# A nanobody interface on a DUF7662 domain

The binder covers a stretch of helix and the adjoining loop on a DUF7662 domain-containing protein from *Nonomuraea*. This surface combines an aromatic side chain with several acidic ones.

Target sequence: MVAREQYERLTRHLRDDGRDRIEMTFAEVAWVVGEDLPANAGRYNAWWATDPKHTHAVWLDVGYIARPNLTAQRVVFDRGTP

Starting nanobody sequence: QVQLQESGGGLVQAGGSLRLTCALSERSSGILALGWFRQPPGKEREFVASLFVSTGTTHYTDSVKGRFTISRDNAENTLYLQMNSLKTEDTAVYYCAALVRSSSSGSSAYTYWGQGTQVTVSS

Folding the sequences together gives this model.
């Protein structure tokens, strides 16, 4: 199973930022990825869920969980560090 | 390195129109997306509009939908933002941006920014 190359850009972005809490709009996520997010990203919290079967969930590889707000079309990437 | 140069900013009355232009200094191989961002006074830079190169798809932040149009001219290597029905809330420094794939890695990309152009909308 291979993560999509464009979602590796999101991994790098989060790693380079390094803050424990990073808020991004869905449009900003799409910008970093370099393509449109699929429609489900704007419709379902489950698209953002902590599920290793989701190949797009690359933020898990760098220790972030995603907490979307579908009304605001924003997501918080949160890394639970002490 | 891609260089971006914005022009077309200025003072305009509410309800008016303005067209921003962004000249890119180099051929656009490796550009994944082009866009406009803005920084209102005392606020962080925020997304306004994007154009994805591979699909031609455009996106807009909700507050500008129906009023702003992003477009490009490939022959002139130029990006535009047509701003209609301007509101005082649109006052900001507007930045042109390009997301460019790194030549050293297929999975790396960098955002290059212009210097910004001031747009001031008066009542």
């Amino acid at each position: 199973m291979v993560a999509r190359e464009q979602y590796e850009r999101l991994t790098r972005h989060l790693r380079d930022d390094g803050r424990d809490r990073i808020e991004m709009t869905f449009a900003e996520v799409a910008w970093v990825v370099g393509e449109d997010l699929p429609a489900n990203a704007g419709r379902y919290n489950a698209w953002w869920a902590t599920d290793p079967k989701h190949t797009h969930a690359v933020w898990l590889d760098v220790g972030y969980i995603a907490r979307p707000n579908l009304t605001a079309q924003r997501v918080v990437f949160d890394r639970g560090t002490p | 390195q891609v260089q971006l140069q914005e022009s077309g900013g200025g003072l305009v009355q509410a309800g008016g129109s303005l067209r921003l232009t962004c000249a890119l200094s180099e051929r656009s191989s490796g550009i994944l997306a082009l866009g406009w961002f803005r920084q209102p006074p005392g606020k962080e830079r925020e997304f306004v509009a994007s154009l994805f190169v591979s699909t031609g798809t455009t996106h807009y932040t909700d507050s500008v939908k129906g009023r702003f149009t992003i477009s490009r001219d490939n022959a002139e290597n130029t990006l535009y933002l047509q701003m209609n029905s301007l509101k005082t809330e649109d006052t900001a420094v507007y930045y042109c941006a390009a997301l460019v794939r790194s030549s050293s890695s297929g999975s790396s990309a960098y955002t290059y920014w212009g210097q910004g152009t001031q747009v001031t909308v008066s009542s």

At the outset, target Trp31 lies against binder Ala33 in CDR1, Phe37 in the framework, Ser50 and Phe52 in CDR2, and Ala97, Leu99 and Thr111 in CDR3. Binder Phe47 covers target Ala27 and Glu28, while binder Thr57 and His59 hydrogen-bond to target Asp36.

All structures and outcomes here come from computation, not from an assay. Each design mutates the best binder so far, called the reference, and is compared with it. Residues belong to the binder unless labelled as the target's.

## The outer CDR3 loop

The first design changes serine 28 to threonine, serine 108 to tyrosine and tyrosine 110 to leucine. Predicted affinity is essentially unchanged. Unlike the serine, Tyr108 rests against target Arg12 and hydrogen-bonds to it, while positions 28 and 110 have no consistent contact before or after. The added contact brings no evident net gain, and the starting design remains the reference.

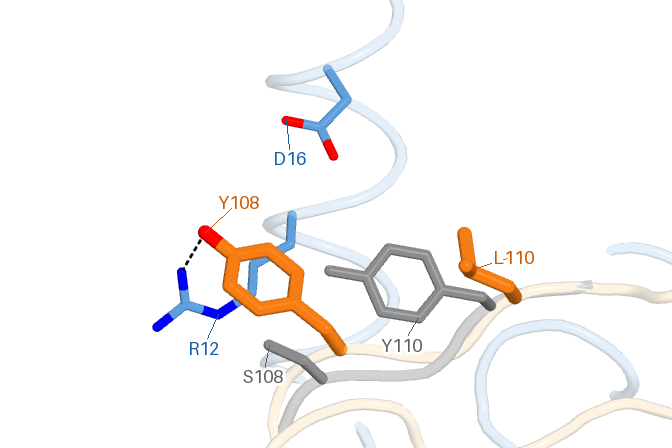
Serine 108 to tyrosine and tyrosine 110 to leucine near target Arg12 and Asp16, with old side chains gray, new ones orange and target residues blue. In every panel, a dashed line is a polar contact in that particular model; the description keeps to bonds found in a majority of the models.

Mutating glycine 106 to proline also leaves predicted binding about the same. The glycine only grazes target Arg9 and the proline makes no lasting contact, so little seems to be at stake in this setting. The mutation is not retained.

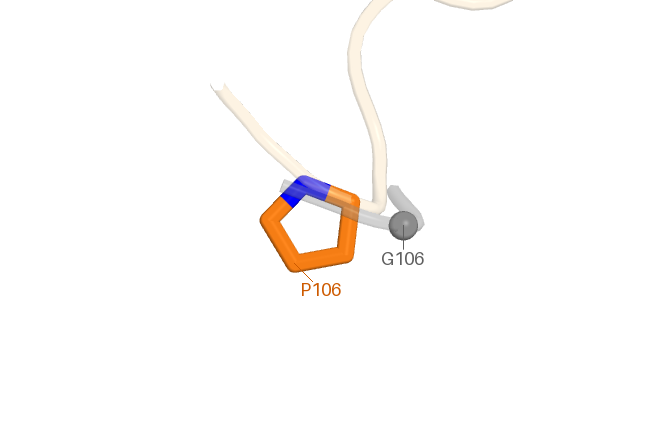
Glycine 106 to proline, with no target residue near enough to be drawn.

## The pocket around target Trp31

A design combining leucine 32 to methionine, alanine 33 to tyrosine and arginine 101 to tyrosine is predicted to bind far worse. In the reference, Ala33 touches target Trp31, whereas Leu32 is marginal and Arg101 has no stable contact. A tyrosine at 33 may crowd the target's indole ring, but the variant cannot be placed reliably on the target, so this remains an inference.

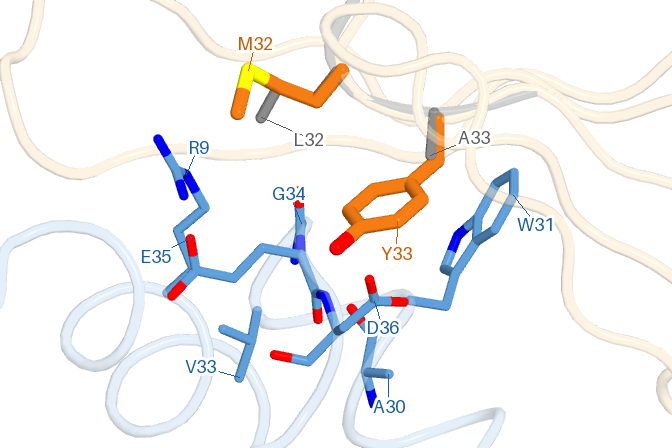
Alanine 33 to tyrosine and leucine 32 to methionine, overlaid on the reference pose near target Arg9, Trp31 and Gly34.

With phenylalanine 52 to asparagine, alanine 97 to leucine and serine 108 to aspartate, predicted affinity decreases sharply. No dependable binding mode emerges. Phe52 ordinarily spans target Ala30, Trp31 and the loop from Gly34 to Asp36, a surface that asparagine is probably too small to cover. Leu97 may also overfill the space beside target Trp31, and the effects cannot be separated.

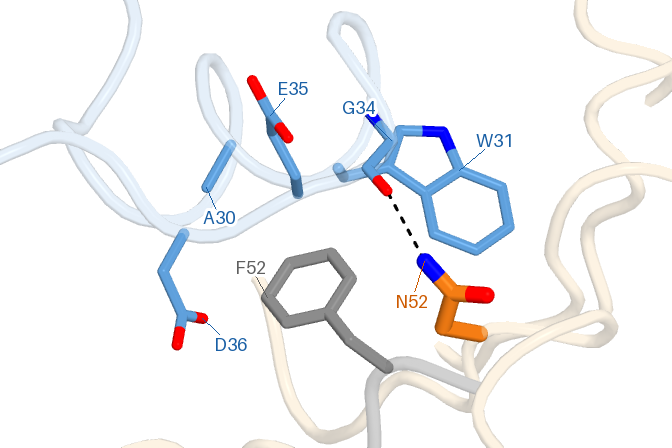
Phenylalanine 52 to asparagine beside target Ala30, Trp31 and Gly34 to Asp36.

On its own, alanine 97 to arginine is expected to reduce affinity greatly. The alanine's methyl group sits against target Trp31, and with arginine there the complex has no well-defined arrangement. A long, charged side chain probably finds neither room nor a compensating charge in this nonpolar pocket.

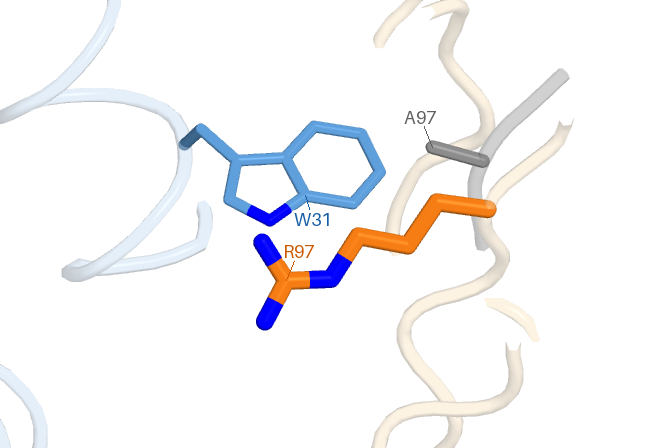
Alanine 97 to arginine beside target Trp31.

The single mutation of threonine 111 to aspartate is predicted to strengthen binding. Thr111 touches and hydrogen-bonds to target Trp31, whereas Asp111 forms a salt bridge with target Arg9. The Ala109 backbone also gains a hydrogen bond to that arginine, and Leu99 reaches target Gly34, although Phe52 loses contact with target Trp31. Charge pairing plausibly helps to anchor CDR3, and this design becomes the reference.

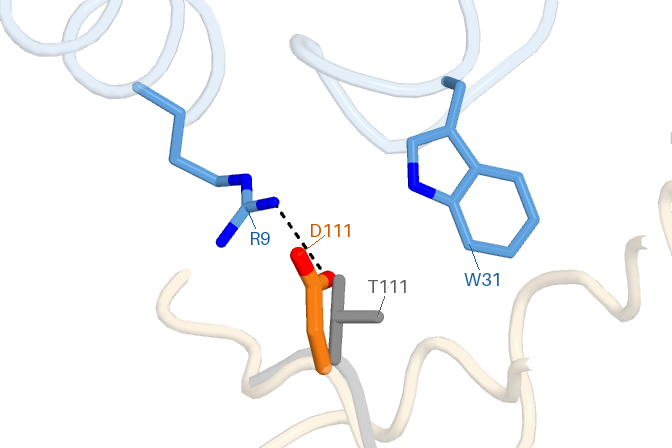
Threonine 111 to aspartate near target Arg9 and Trp31, with the old binder overlaid on the new pose.

## CDR2 and the target's acidic loop

Changing leucine 34 to methionine, phenylalanine 52 to alanine and alanine 98 to valine causes a large decrease in predicted affinity. Leu34 and Ala98 only brush target Trp31, but Phe52 covers target Ala30 and Gly34 to Asp36. Removal of its ring is a likely cause, though the mutations come together and the variant's placement is uncertain.

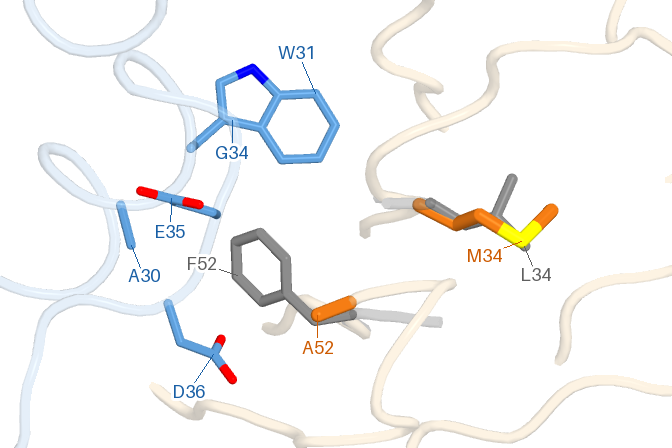
Phenylalanine 52 to alanine and leucine 34 to methionine near target Ala30, Trp31 and Asp36.

Together, phenylalanine 52 to tyrosine, threonine 57 to tryptophan and serine 107 to asparagine are predicted to weaken binding severely. In the reference, Thr57 lies against target Asp36, and Ser107 hydrogen-bonds to target Glu5 and the backbone of target Gln6. Extra bulk at 52 and 57 could crowd the acidic loop, or asparagine could disturb the serine's bonds. There is no trustworthy structure to decide between these readings.

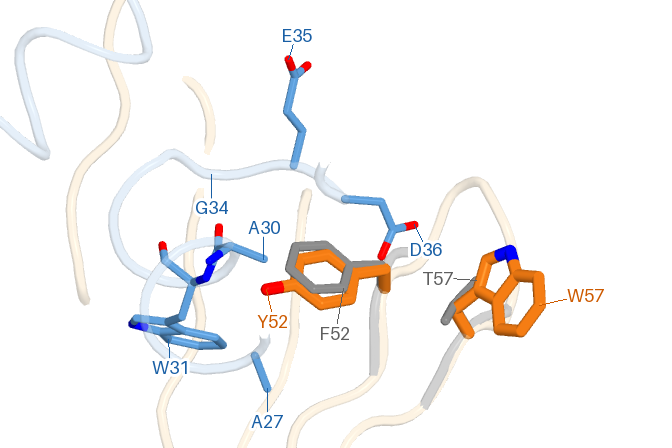
Phenylalanine 52 to tyrosine and threonine 57 to tryptophan, overlaid on the reference pose near target Trp31, Glu35 and Asp36.

## The end of the target helix

The next design carries serine 50 to proline, leucine 99 to arginine and serine 108 to tyrosine, and predicted affinity increases. Pro50 keeps the serine's contact with target Trp31. Where Leu99 simply rests on target Trp31 and Gly34, Arg99 lies along target Trp31 and Val32 and hydrogen-bonds to their backbone. Arginine suits such a site, because the end of a helix exposes carbonyl oxygens. Tyr108 again engages target Arg12.

Elsewhere, Leu32, Phe47 and His59 gain contacts with target Gly34, Trp31 and Asp36, respectively, while Thr55 and Thr57 lose interactions with target Asp36 and His59 leaves target Ala27. No single mutation can be credited, and all three pass into the new reference.

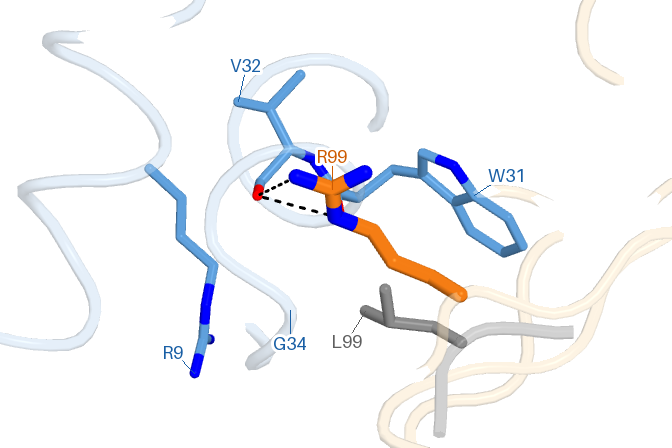
Leucine 99 to arginine near target Arg9, Trp31, Val32 and Gly34.

Mutating leucine 32 to histidine, arginine 99 to threonine and arginine 101 to leucine is expected to reduce affinity markedly. The bound geometry is unresolved, but threonine is probably too short to reproduce the hydrogen bonds of Arg99, and histidine may fit poorly where Leu32 meets target Arg9 and Gly34. Any relief of repulsion between Arg101 and target Arg9 fails to compensate.

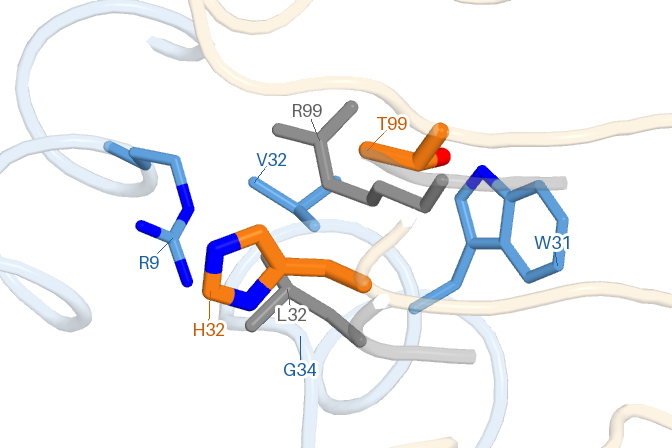
Arginine 99 to threonine and leucine 32 to histidine near target Arg9, Trp31, Val32 and Gly34.

A design with threonine 55 to serine, arginine 99 to glycine and tyrosine 108 to aspartate is predicted to bind much worse. Thr55 is peripheral to target Asp36, but glycine removes the whole side chain that holds the helix end. Asp108 might in principle pair with target Arg12 in place of the tyrosine, yet no credible complex supports this.

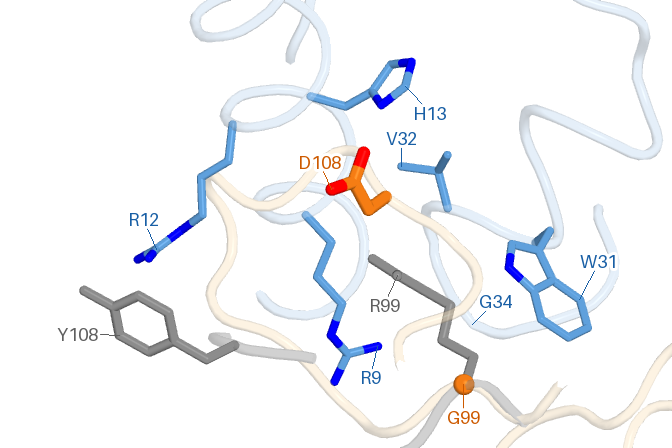
Arginine 99 to glycine and tyrosine 108 to aspartate, overlaid on the reference pose near target Arg12, Trp31 and Val32.

## The floor and walls of the pocket

When alanine 33 to phenylalanine is the only mutation, predicted affinity decreases steeply. The alanine directly abuts target Trp31, and the variant finds no convincing fit. The loss can be assigned to position 33, where a ring probably takes up space needed by the target's tryptophan.

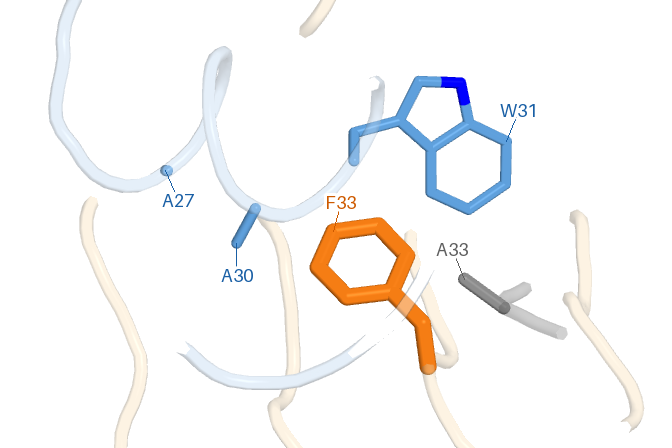
Alanine 33 to phenylalanine beside target Ala27, Ala30 and Trp31.

The combination of glycine 35 to glutamate, proline 50 to tyrosine and alanine 97 to serine is predicted to weaken binding greatly. Pro50 and Ala97 line the pocket for target Trp31, and Gly35 just reaches it. Added charge, bulk and polarity could each spoil this enclosure, although the new contacts cannot be established.

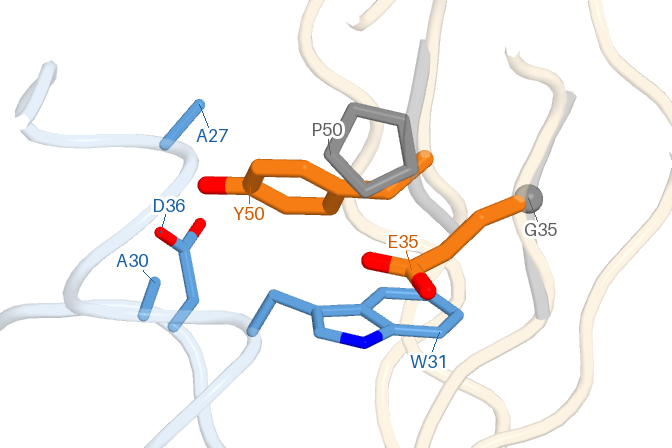
Proline 50 to tyrosine and glycine 35 to glutamate, overlaid on the reference pose near target Ala27, Trp31 and Asp36.

Changing phenylalanine 52 to arginine, arginine 101 to glutamine and alanine 109 to tyrosine gives a design predicted to bind far worse. Arginine might seem suited to target Glu35 and Asp36, but Phe52 also supplies nonpolar contact with target Ala30 and Trp31, which may matter more. With the variant's orientation in doubt, effects at 101 and 109, both near target Arg9, remain possible.

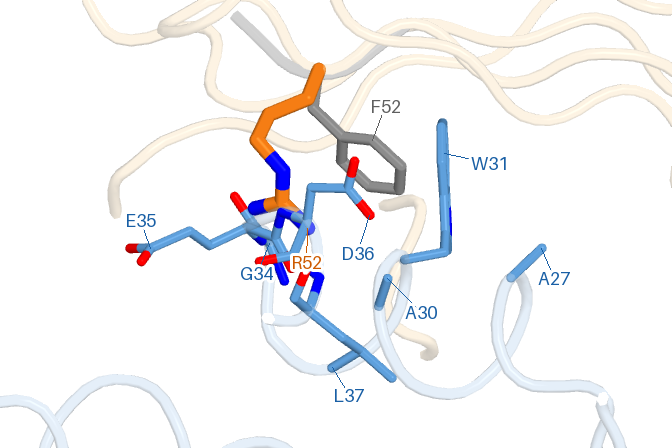
Phenylalanine 52 to arginine, overlaid on the reference pose near target Ala30, Trp31, Glu35 and Asp36.

With alanine 33 to glycine, glycine 35 to phenylalanine and glycine 106 to glutamate, there is a large decrease in predicted affinity. The pocket loses a methyl group that touches target Trp31 and gains a ring nearby. Glutamate may also alter the turn through which the Gly106 backbone hydrogen-bonds to target Arg9. These explanations are tentative, since the complex is poorly defined.

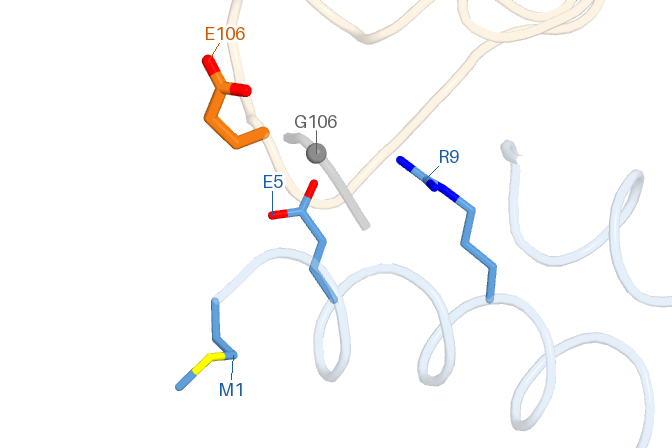
Glycine 106 to glutamate near target Met1, Glu5 and Arg9.

## The rim and centre of the site

Mutating histidine 59 to arginine, serine 105 to arginine and aspartate 111 to threonine is expected to enhance affinity. Arg59 replaces the histidine's hydrogen bond to target Asp36 with a salt bridge and also reaches target Ala27. Arg105 brings a like charge close to target Arg12, where the serine has no regular contact. In this reference Asp111 touches and hydrogen-bonds to target Trp31, and the restored threonine does the same. The salt bridge is a plausible source of the gain, but it is not tested alone. All three mutations enter the reference.

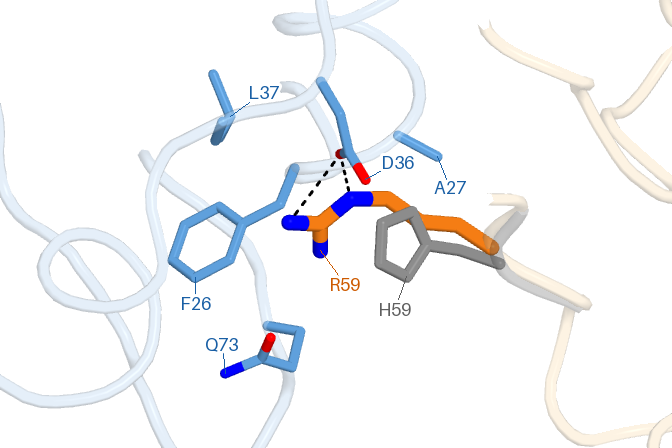
Histidine 59 to arginine near target Ala27, Asp36 and Leu37.

A design combining alanine 33 to isoleucine, leucine 34 to phenylalanine and arginine 99 to tyrosine is predicted to bind much worse. It has no reliable bound structure. The larger residues at 33 and 34 may crowd or reshape the pocket for target Trp31, and tyrosine is unlikely to match the arginine's bonds to the target backbone.

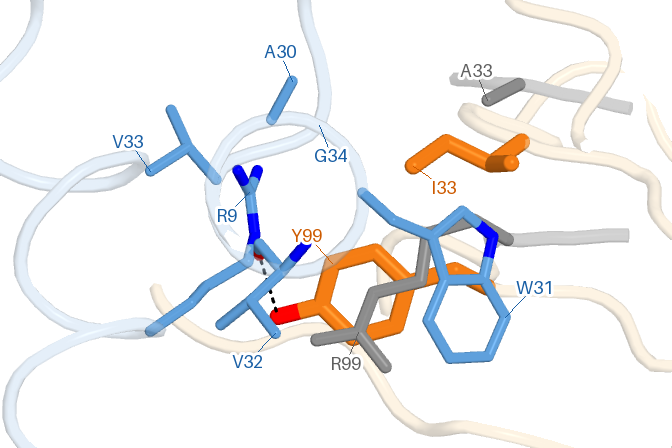
Arginine 99 to tyrosine and alanine 33 to isoleucine near target Trp31, Val32 and Gly34.

## The interface as a whole

The best design is the reference that introduces Arg59. It differs from the start by Pro50, Arg59, Arg99, Arg105 and Tyr108 and is predicted to bind far better, although confidence in its modelled interface is only moderate.

Its sequence is: QVQLQESGGGLVQAGGSLRLTCALSERSSGILALGWFRQPPGKEREFVAPLFVSTGTTRYTDSVKGRFTISRDNAENTLYLQMNSLKTEDTAVYYCAARVRSSSRGSYAYTYWGQGTQVTVSS

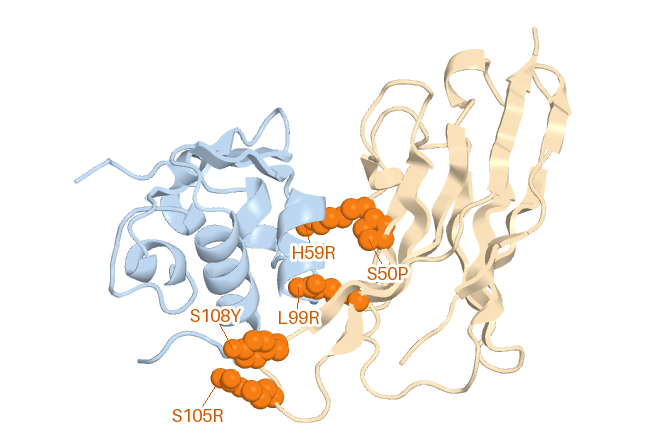
The whole final complex, with the target pale blue, the binder pale orange and side chains that differ from the start as orange spheres.

The predictions favor a binder that closely encloses target Trp31, with small alanines at 33 and 97, a compact residue such as proline at 50, and phenylalanines at 37, 47 and 52. Around this core, they favor arginine at 99 to bond with the helix backbone and arginine at 59 to pair with target Asp36, though each is supported only in combination. Position 111 accepts threonine or aspartate as a small polar partner. Tyr108 adds contact with target Arg12, but neither it nor Arg105 has a demonstrated benefit of its own.

The clearest things to avoid are an aromatic ring at 33 and a long, charged side chain at 97, each of which alone sharply lowers predicted affinity. Less directly, the combined mutations argue against replacing Phe52 or Arg99 and against placing a large side chain at Gly35.